Editing an antibody Fv against a ribbon-helix-helix protein

The target was a ribbon-helix-helix domain-containing protein from Hyphomicrobiales, and the sequence used may represent just one domain of it. The site covered helices rich in glutamate, with hydrophobic side chains among the charges, together with nearby loops and a highly charged C-terminal tail.

Target sequence: MTVKRSLSIRGHRTSITLEEAFWRRLNALARERSITTAELVAEIDGARDAKVNLSSALRVHLLEEALERQKDESGSRDRDPL

Starting Fv, heavy and light variable domains: VH: QVQLKESGPGLVAPSQSLSITCTVSGFLLSQRYINWVRQPPGKGLEWLGMIELFGFTIYNSALKSRLSISKDNSKSQVFLKMNSLHTDDTARYYCARQQADVFFYWGQGTTLTVSS VL: DIQMTQSPASLSASVGETVTITCRASGNINKRVAWYQQKQGKSPQLLVYYAGNLADGVPSRFSGSGSGTQYSLKINSLQPEDFGSYYCQHLRVLGTTFGGGTKLEIK

This is the structural model for those sequences.
């Protein structure tokens, strides 16, 4: 089920629609990074290609972050600050 | 062991293009973000841009029109291109591995001189 | 974008002294700051991340602190190998900004 939410992004009201699992992961990622969800969304919005809608950019970013957490195949221990 | 090594042309004429390669080992490019940073002689660090796991790129806004970052995961290589070079682009160029926002591993850097 | 104003630009100190380098952000960065050391002719090396976490292998005489807009790197009992340049960095998920740097010279 998708949930529509309105956020203030760089002084503008922006609506995003995400499946609840993505919304929960977005909030968790923001907490892990010690920023608000609105700040995290603003960072992703500012970095995205203008052709990609914001909800799609958020889902893609959350997938990349999940993959980035995997350990190196070399067996090196990466630091996890959180 | 995680390693990054930059290689480039060393000397390039103004108005030409730069191409620098970052070759990595000890990890998969499909699992880590790579950033480019430069340092003009005697000056501070300047972030240039980054490439995400799926190849999306983010650039320093002041340089965006001249920069292109790409990679080849199968060759363990990340590429930095910069067009329309000026003498102010003379610097040491680094690639760095990002994880959780932090740059834990850096290459040794390669020096580019832009001169006639 | 957040600007990182680092001070002092240069600093001279004797072995055994305690020095503090500061970094001010143009807005609240919620401890999202890292500190790097760069010795002459070498690449930067991580010292501190998320304001106060010491990277592996970094001597305990280094420490980071701060909150909001004000952050500091402190070096207790300065050693000859500590001379070089120091940089703060604003940690962002996508993209980043460095402070202008501090050159530490040992008397």
């Amino acid at each position: 089920m998708t949930v529509k939410r309105s956020l203030s992004i760089r002084g503008h009201r922006t609506s995003i629609t995400l499946e609840e699992a993505f919304w929960r992961r977005l909030n968790a990622l923001a907490r892990e990074r010690s920023i608000t969800t609105a700040e995290l969304v603003a960072e992703i919005d500012g970095a995205r290609d203008a052709k990609v809608n914001l909800s799609s950019a958020l889902r893609v970013h959350l997938l990349e972050e999940a993959l980035e957490r995997q350990k190196d195949e070399s067996g090196s221990r990466d630091r996890d600050p959180l | 062991q995680v390693q990054l090594k930059e290689s480039g042309p060393g000397l390039v004429a103004p108005s030409q293009s730069l191409s620098i390669t970052c070759t990595v080992s000890g990890f998969l490019l499909s699992q880590r973000y790579i950033n480019w940073v430069r340092q003009p002689p005697g000056k501070g660090l300047e972030w240039l841009g980054m490439i995400e796991l799926f190849g999306f790129t983010i650039y320093n806004s002041a340089l965006k029109s001249r920069l292109s970052i790409s990679k080849d995961n199968s060759k363990s290589q990340v590429f930095l291109k910069m067009n329309s070079l000026h003498t102010d682009d003379t610097a040491r160029y680094y690639c760095a591995r990002q994880q959780a926002d932090v740059f834990f591993y850096w290459g040794q850097g390669t020096t580019l001189t832009v001169s006639s | 974008d957040i600007q990182m104003t680092q001070s002092p630009a240069s600093l001279s100190a004797s072995v055994g002294e305690t020095v503090t380098i500061t970094c001010r952000a143009s807005g609240n960065i919620n401890k999202r700051v890292a500190w790097y050391q760069q010795k002459q002719g070498k690449s930067p090396q991580l010292l501190v991340y998320y304001a106060g976490n010491l990277a592996d292998g970094v001597p305990s005489r280094f420490s980071g602190s701060g909150s909001g807009t004000q952050y500091s790197l402190k070096i207790n009992s300065l050693q000859p190998e500590d001379f070089g340049s120091y940089y703060c960095q604003h940690l962002r998920v996508l993209g980043t900004t460095f402070g202008g740097g501090t050159k530490l010279e040992i008397k």

All structures and binding outcomes described here were predicted by computer, not measured. Residues are numbered sequentially along each chain, not by an antibody scheme. At each step a script edited the parent, meaning the best design so far, and the variant was compared with it.

Step 1 combined heavy L28K with light R92G and ranked worse than the parent. Heavy L28 had rested against target E73, and light R92 had formed a salt bridge with target E43, which glycine cannot do. The variant could not be placed reliably on the target, so the cause remained uncertain. Neither edit was kept.

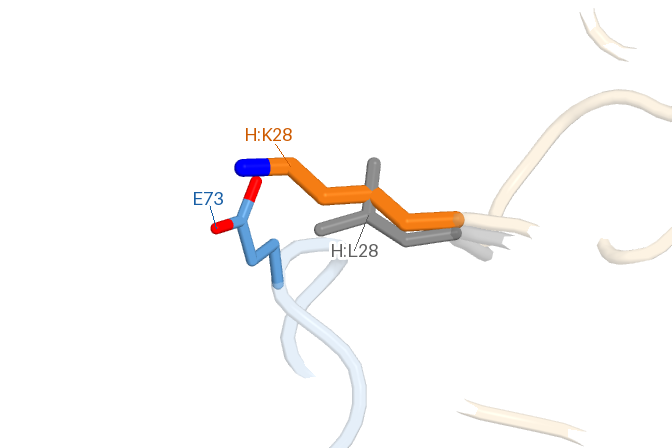
Heavy L28K near target E73, overlaid on the parent's pose, with the old side chain gray, the new one orange and the target blue. The close-ups each come from a single predicted structure, whose polar contacts are dashed; the text goes by what most predictions agree on, which may be fewer bonds.

In step 2, heavy G26N and R32Y lowered computed binding and were dropped. In the parent, the heavy G26 backbone hydrogen-bonded to target S74, while heavy R32 bonded to the backbone of target E68 and paired with target D78. No dependable pose emerged, though removing a positive charge beside this acidic stretch may have contributed.

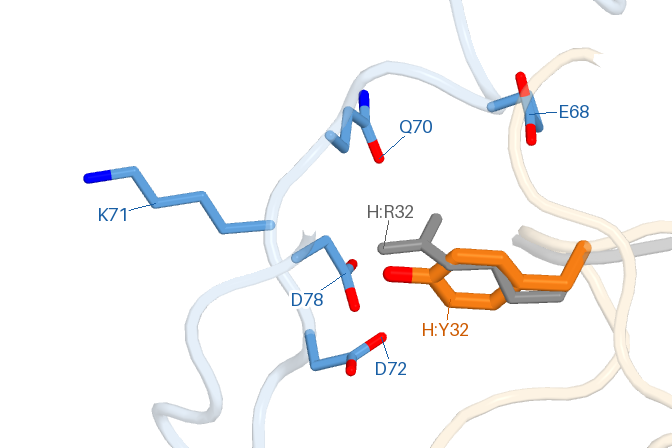
Heavy R32Y, overlaid on the parent's pose, with target E68, Q70, K71, D72 and D78.

Step 3 made heavy Q31N, Y33F and Q98R, and the modelled interface improved. Heavy Q98 had only grazed target E68, whereas arginine formed salt bridges with target E65 and E68, despite lying near the positive target R33. Heavy position 33 traded a hydrogen bond to target E65 for packing across target E64, E65 and E68. Heavy position 31 lost its hydrogen bond to target Q70. An added cation plausibly suited the glutamate cluster, but the pose shifted and no edit was tested alone. All three were carried forward.

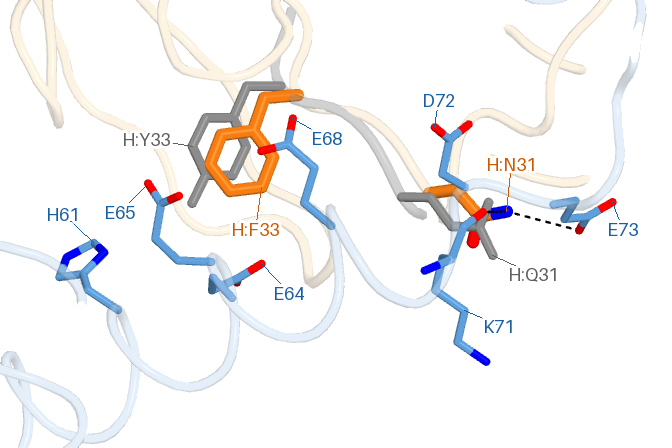
Heavy Q31N and Y33F, with target residues including E64, E65 and E68.

Heavy F33D and light Y49L, in step 4, ranked far worse and were discarded. Heavy F33 had lain across three target glutamates, while light Y49, in the framework, had no consistent contact. The new pose was too uncertain to read, but aspartate would be expected both to lose the ring's packing and to repel those glutamates.

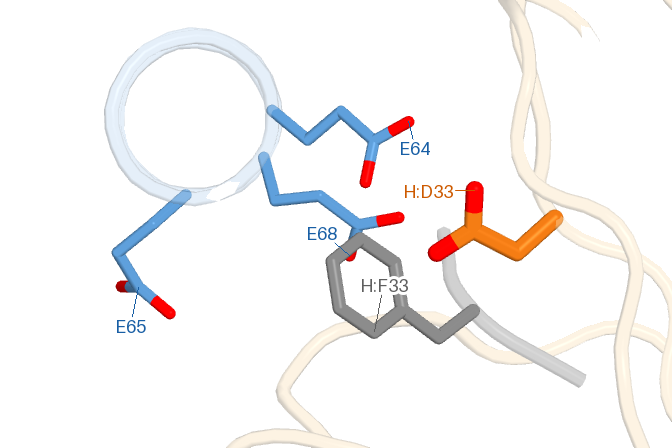
Heavy F33D with target E64, E65 and E68.

Step 5, heavy F56L in CDR-H2, was superior by the score and became the parent. The phenylalanine had brushed target E64, and the leucine made similarly faint contact with target V60 and E64. Elsewhere, light N30 stopped packing against target S34. These small changes did not explain the gain.

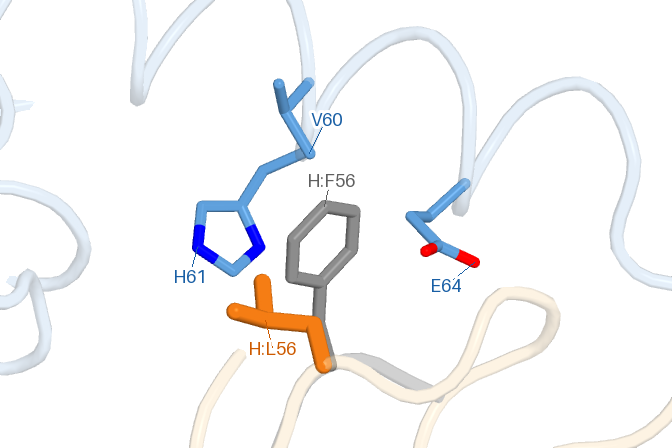
Heavy F56L with target V60, H61 and E64.

With heavy R32F and light Y50D in step 6, computed binding went down sharply, and the parent stood. Heavy R32 had been hydrogen-bonding to the backbone of target R69 and K71, and light Y50 had packed against target L82. Phenylalanine cannot donate such side-chain bonds, and aspartate is a poor partner for leucine. Either could have mattered, but there was no trustworthy pose to check.

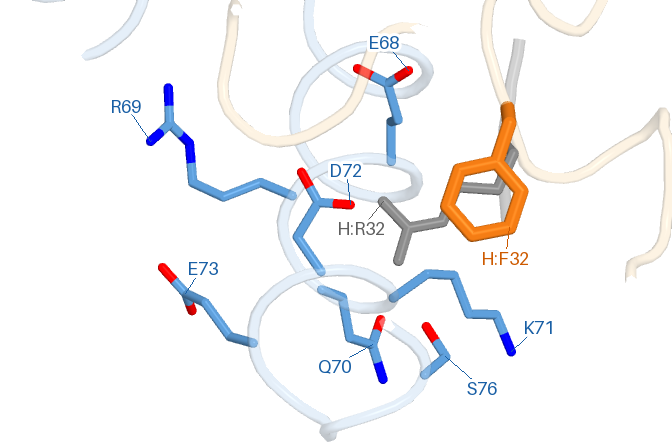
Heavy R32F with target E68 through E73 and S76.

Step 7 tried heavy F33V alone, which ranked worse and was not kept. Where the ring had covered target E64, E65 and E68, valine scarcely reached E68. Its CDR-H1 neighbours also rearranged, with heavy N31 and R32 losing bonds to the backbone of target R69 and heavy R32 finding others nearby. The short, branched side chain was probably too small to lie along the glutamates' methylene groups as a ring could.

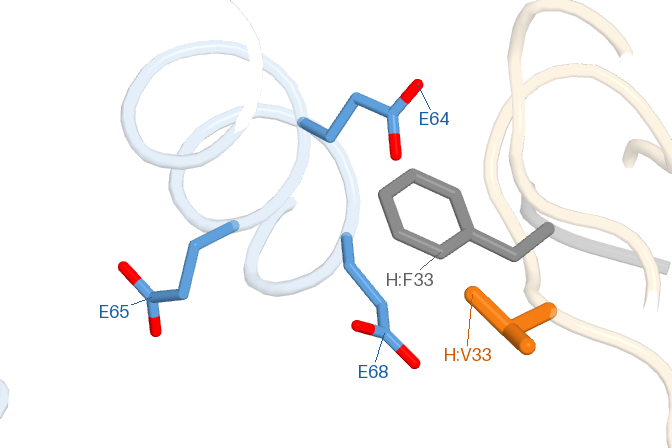
Heavy F33V with target E64, E65 and E68.

In step 8, heavy A100G and light R92K raised computed binding, and both were retained. The glycine gave up most of alanine's packing against target L82, while the lysine settled against target E43, which the arginine by then hardly touched. Heavy R32 and R97 each gained a salt bridge to target D78. A more flexible CDR-H3 may have allowed this, although the two edits were not separated.

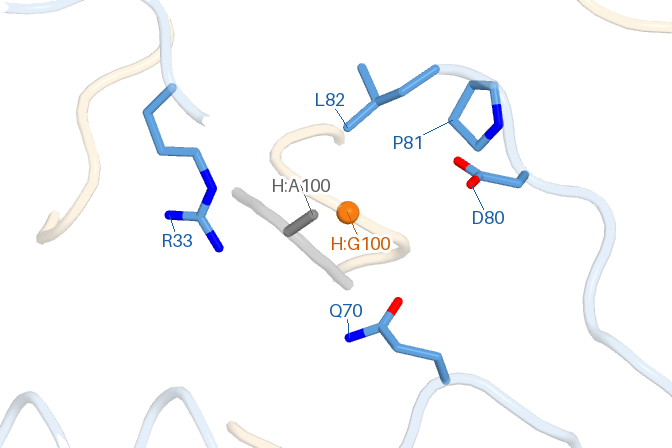
Heavy A100G with target R33, Q70, D80, P81 and L82.

Step 9 put L28K, R32H and F33S into heavy CDR-H1 and was far inferior by the score. Heavy L28 had made little contact, but heavy R32 had held the target backbone and D78, and heavy F33 had covered the glutamates. Histidine is shorter than arginine and mostly neutral, and serine offers little packing surface. Those were plausible costs, unconfirmed for lack of a reliable pose. None of the edits was kept.

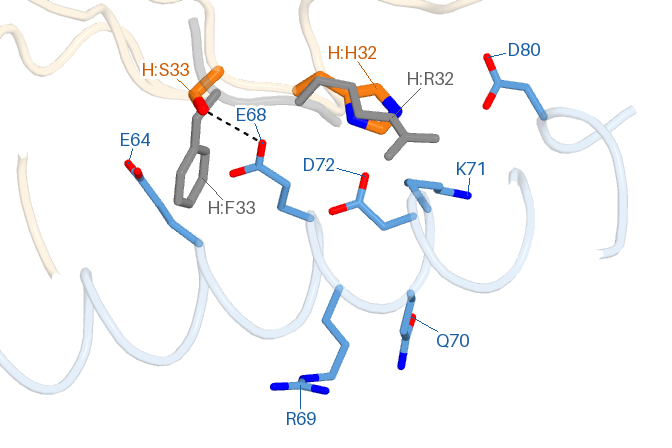
Heavy R32H and F33S, with target residues including E64, E68, R69 and K71.

Heavy F27I, L56G and R98G followed in step 10, ranked far worse and were dropped. Heavy F27 had no regular target contact and heavy L56 very little, whereas heavy R98 had bridged target E65 and E68. Losing those salt bridges was the likeliest cause, although the pose was unresolved and two new glycines might also have loosened the loops.

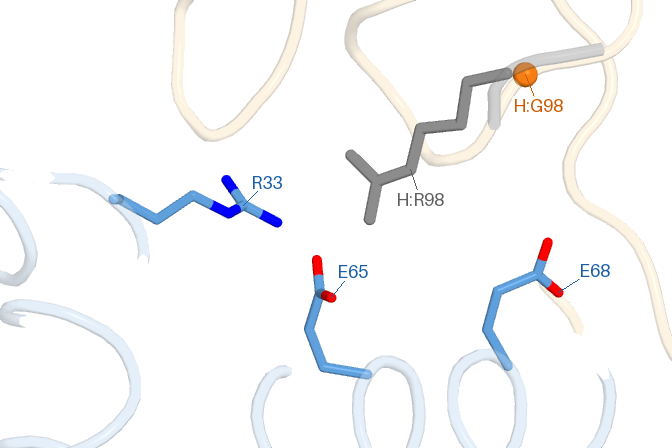
Heavy R98G with target R33, E65 and E68.

Step 11 joined the reversion heavy L56F to heavy Y105L and light L94G, and the modelled interface deteriorated greatly. Light L94 had packed against target I44 and H61 and made a backbone hydrogen bond to target E43; glycine merely skimmed target A47. Heavy position 56 stayed marginal, and heavy position 105 lost its faint touch on target D78. The pose shifted, perhaps because the light chain had lost a hydrophobic anchor. The parent was unchanged.

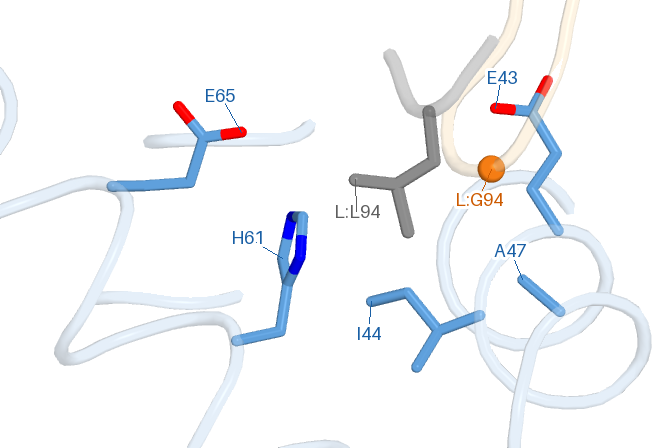
Light L94G with target E43, I44, A47, H61 and E65.

Step 12, heavy E52R with light L94F, ranked better. Heavy E52 had hydrogen-bonded to target H61 but sat close to the like charges of target E64 and E65, and arginine replaced that arrangement with a salt bridge to E64. Light F94 preserved the leucine's contacts and extended its packing to target E43 and A47. Some contacts elsewhere were lost, including the bridge from heavy R32 to target D78. Charge matching and fuller packing may both have helped, and the edits went forward together.

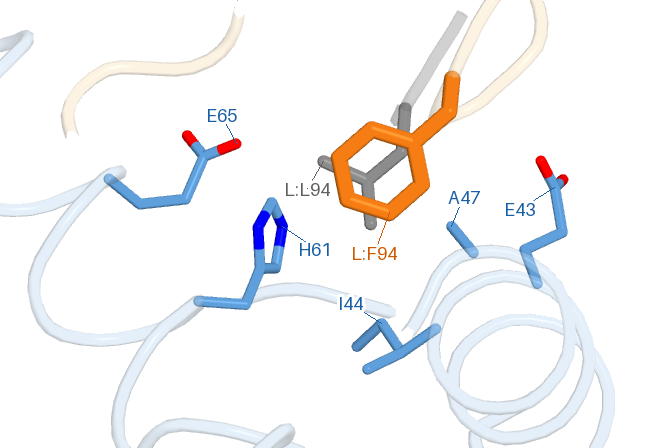
Light L94F with target E43, I44, A47, H61 and E65.

After heavy G26Y and light A55D in step 13, computed binding went down, so both were set aside. Heavy G26 had shared a backbone-to-backbone hydrogen bond with target E73, while tyrosine only brushed target D72 and S74. Light D55 gained a salt bridge to target R79, but packing on target D72, P81 and L82 was lost elsewhere. The new charge pair apparently did not make up for a looser fit along the tail.

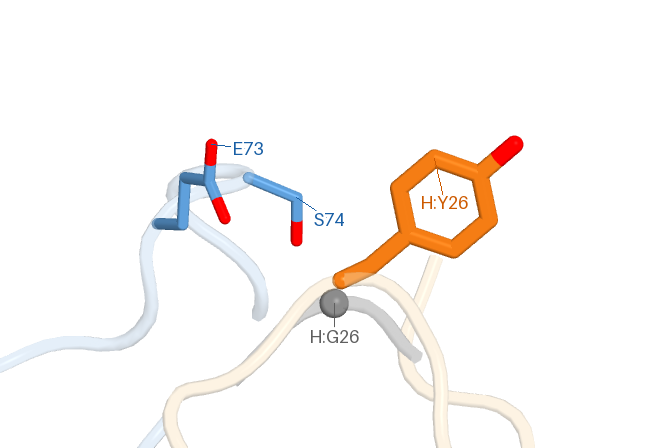
Heavy G26Y with target E73 and S74.

Step 14 introduced heavy F33K, L53K and F104Y, which proved far inferior by the score and were rejected. Both lysines found salt bridges, heavy K33 with target E68 and heavy K53 with target D72. However, the pose moved, the old packing from these positions onto target E64 and L67 disappeared, and heavy position 104 lost contact with target R79. This suggested that positive charge could not simply replace hydrophobic packing, even on an acidic surface.

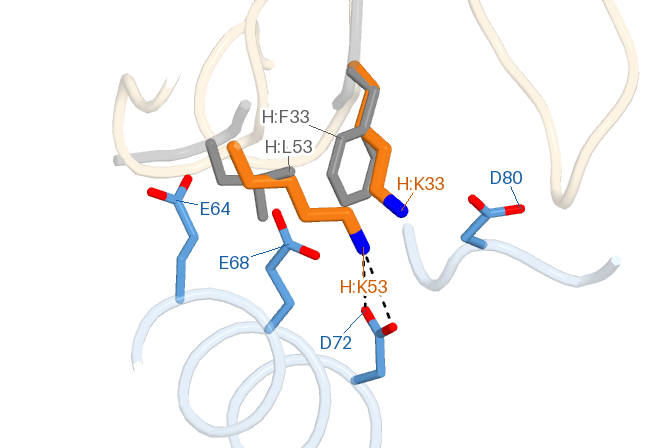
Heavy L53K and F33K, with the parent overlaid on the new pose, beside target E64, E68, D72 and D80.

Heavy G26L and light Y50L, in step 15, left the ranking about level and were not adopted. Heavy position 26 exchanged its backbone bond with target E73 for packing on target S74. Light position 50 left target L82 for glancing contact with target R33 and S34, and light N30 gained a hydrogen bond to target E39. Gains and losses may have cancelled.

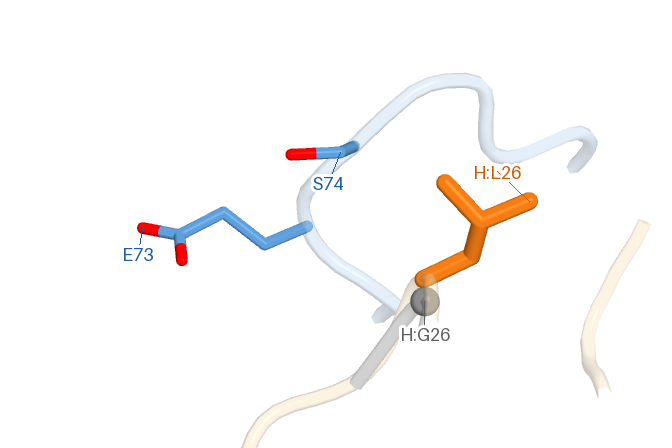
Heavy G26L with target E73 and S74.

In step 16, the single edit heavy D101Y improved the modelled interface and was kept. The CDR-H3 aspartate had formed a salt bridge with target R33; tyrosine gave that up but still packed against it. Around it, heavy Q99, light R32 and light Y50 gained hydrogen bonds to the backbone of target E68, S34 and R33, respectively, and heavy R98 no longer sat close to target R33. Aromatic rings pack well against arginine, and removing an acid near the target's glutamates may also have helped.

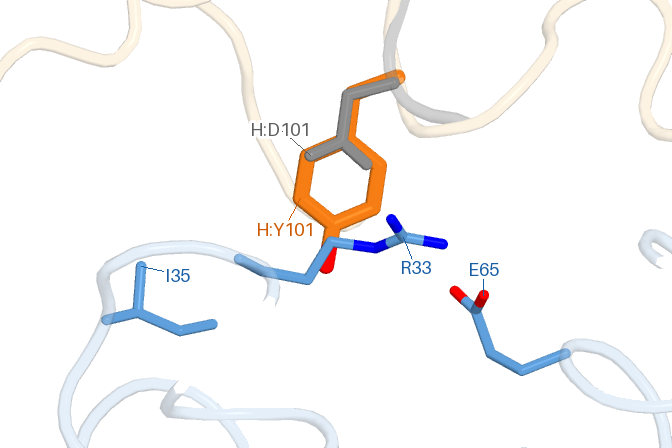
Heavy D101Y with target R33, I35 and E65.

Step 17, heavy F54K, was inferior by the score and was discarded. The CDR-H2 phenylalanine had covered target V60, L63, E64 and L67, a largely hydrophobic patch on one helix face. Lysine hardly reached E64, and neighbouring heavy L53 lost its backbone hydrogen bond to that residue. The patch seemed to need nonpolar bulk more than a counter-charge.

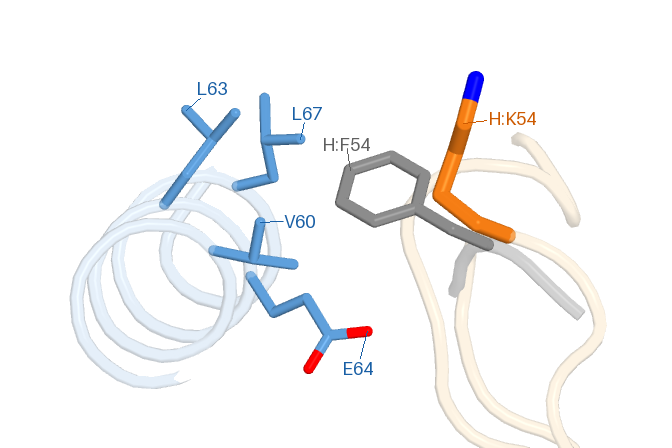
Heavy F54K with target V60, L63, E64 and L67.

Light Y49F, in step 18, left computed binding essentially unchanged, and the parent was retained. Either ring packed against target L82, which suggested that the hydroxyl contributed little. Light D56 lost its packing on target R79 without evident cost.

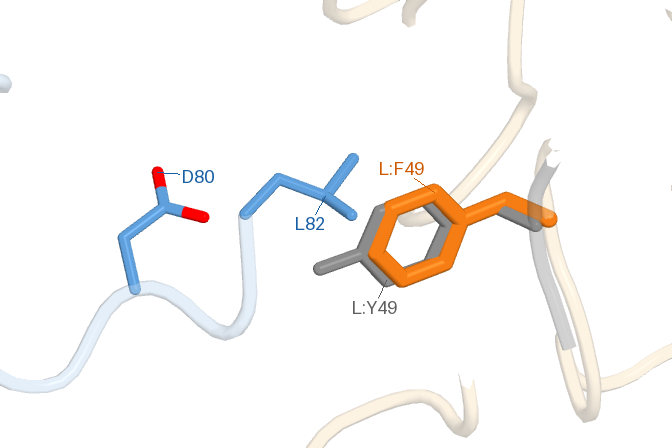
Light Y49F with target D80 and L82.

The best design was the one from step 16, carrying heavy Q31N, Y33F, E52R, F56L, Q98R, A100G and D101Y with light R92K and L94F. It ranked far better than the starting Fv, and its interface was predicted with confidence.

Final sequence: VH: QVQLKESGPGLVAPSQSLSITCTVSGFLLSNRFINWVRQPPGKGLEWLGMIRLFGLTIYNSALKSRLSISKDNSKSQVFLKMNSLHTDDTARYYCARRQGYVFFYWGQGTTLTVSS VL: DIQMTQSPASLSASVGETVTITCRASGNINKRVAWYQQKQGKSPQLLVYYAGNLADGVPSRFSGSGSGTQYSLKINSLQPEDFGSYYCQHLKVFGTTFGGGTKLEIK

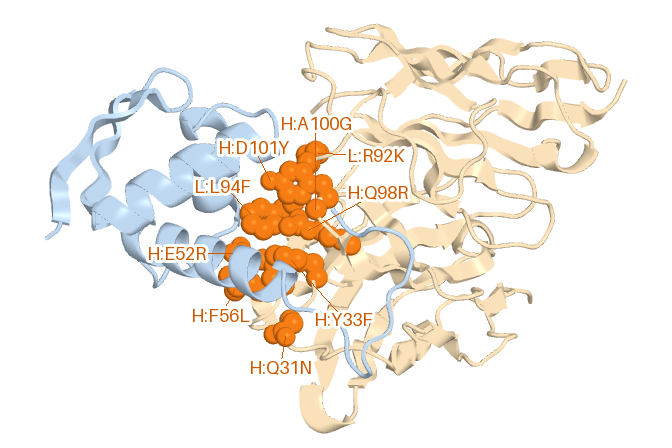
The whole final complex, with the target pale blue, the binder pale orange and side chains that differ from the start as orange spheres.

Overall, the predictions favored a binder that met the target's acidic helix with both arginines and broad nonpolar side chains. Heavy R52 and R98 paired with target E64, E65 and E68, while heavy R32 and R97 paired with target D72 and heavy R32 also held the target backbone. Support for these arginines came from modelled contacts and combined edits. Single edits gave more direct support for rings at heavy 33, over the glutamates, at heavy 54, on target V60, L63 and L67, and at heavy 101, against target R33. Light 94 appeared to suit a large hydrophobic residue reaching target I44, A47 and H61. Leucine was preferred to phenylalanine at heavy 56 for no clear structural reason, and light 49 accepted either tyrosine or phenylalanine.

The predictions disfavored designs that put an acid beside the glutamate cluster, removed heavy R32 or R98, or shrank heavy 33 or light 94. They also disfavored those with lysine in place of the packing residues at heavy 33, 53 and 54. Added positive charge fared best where it replaced a polar or acidic side chain facing the glutamates and left the hydrophobic contacts in place.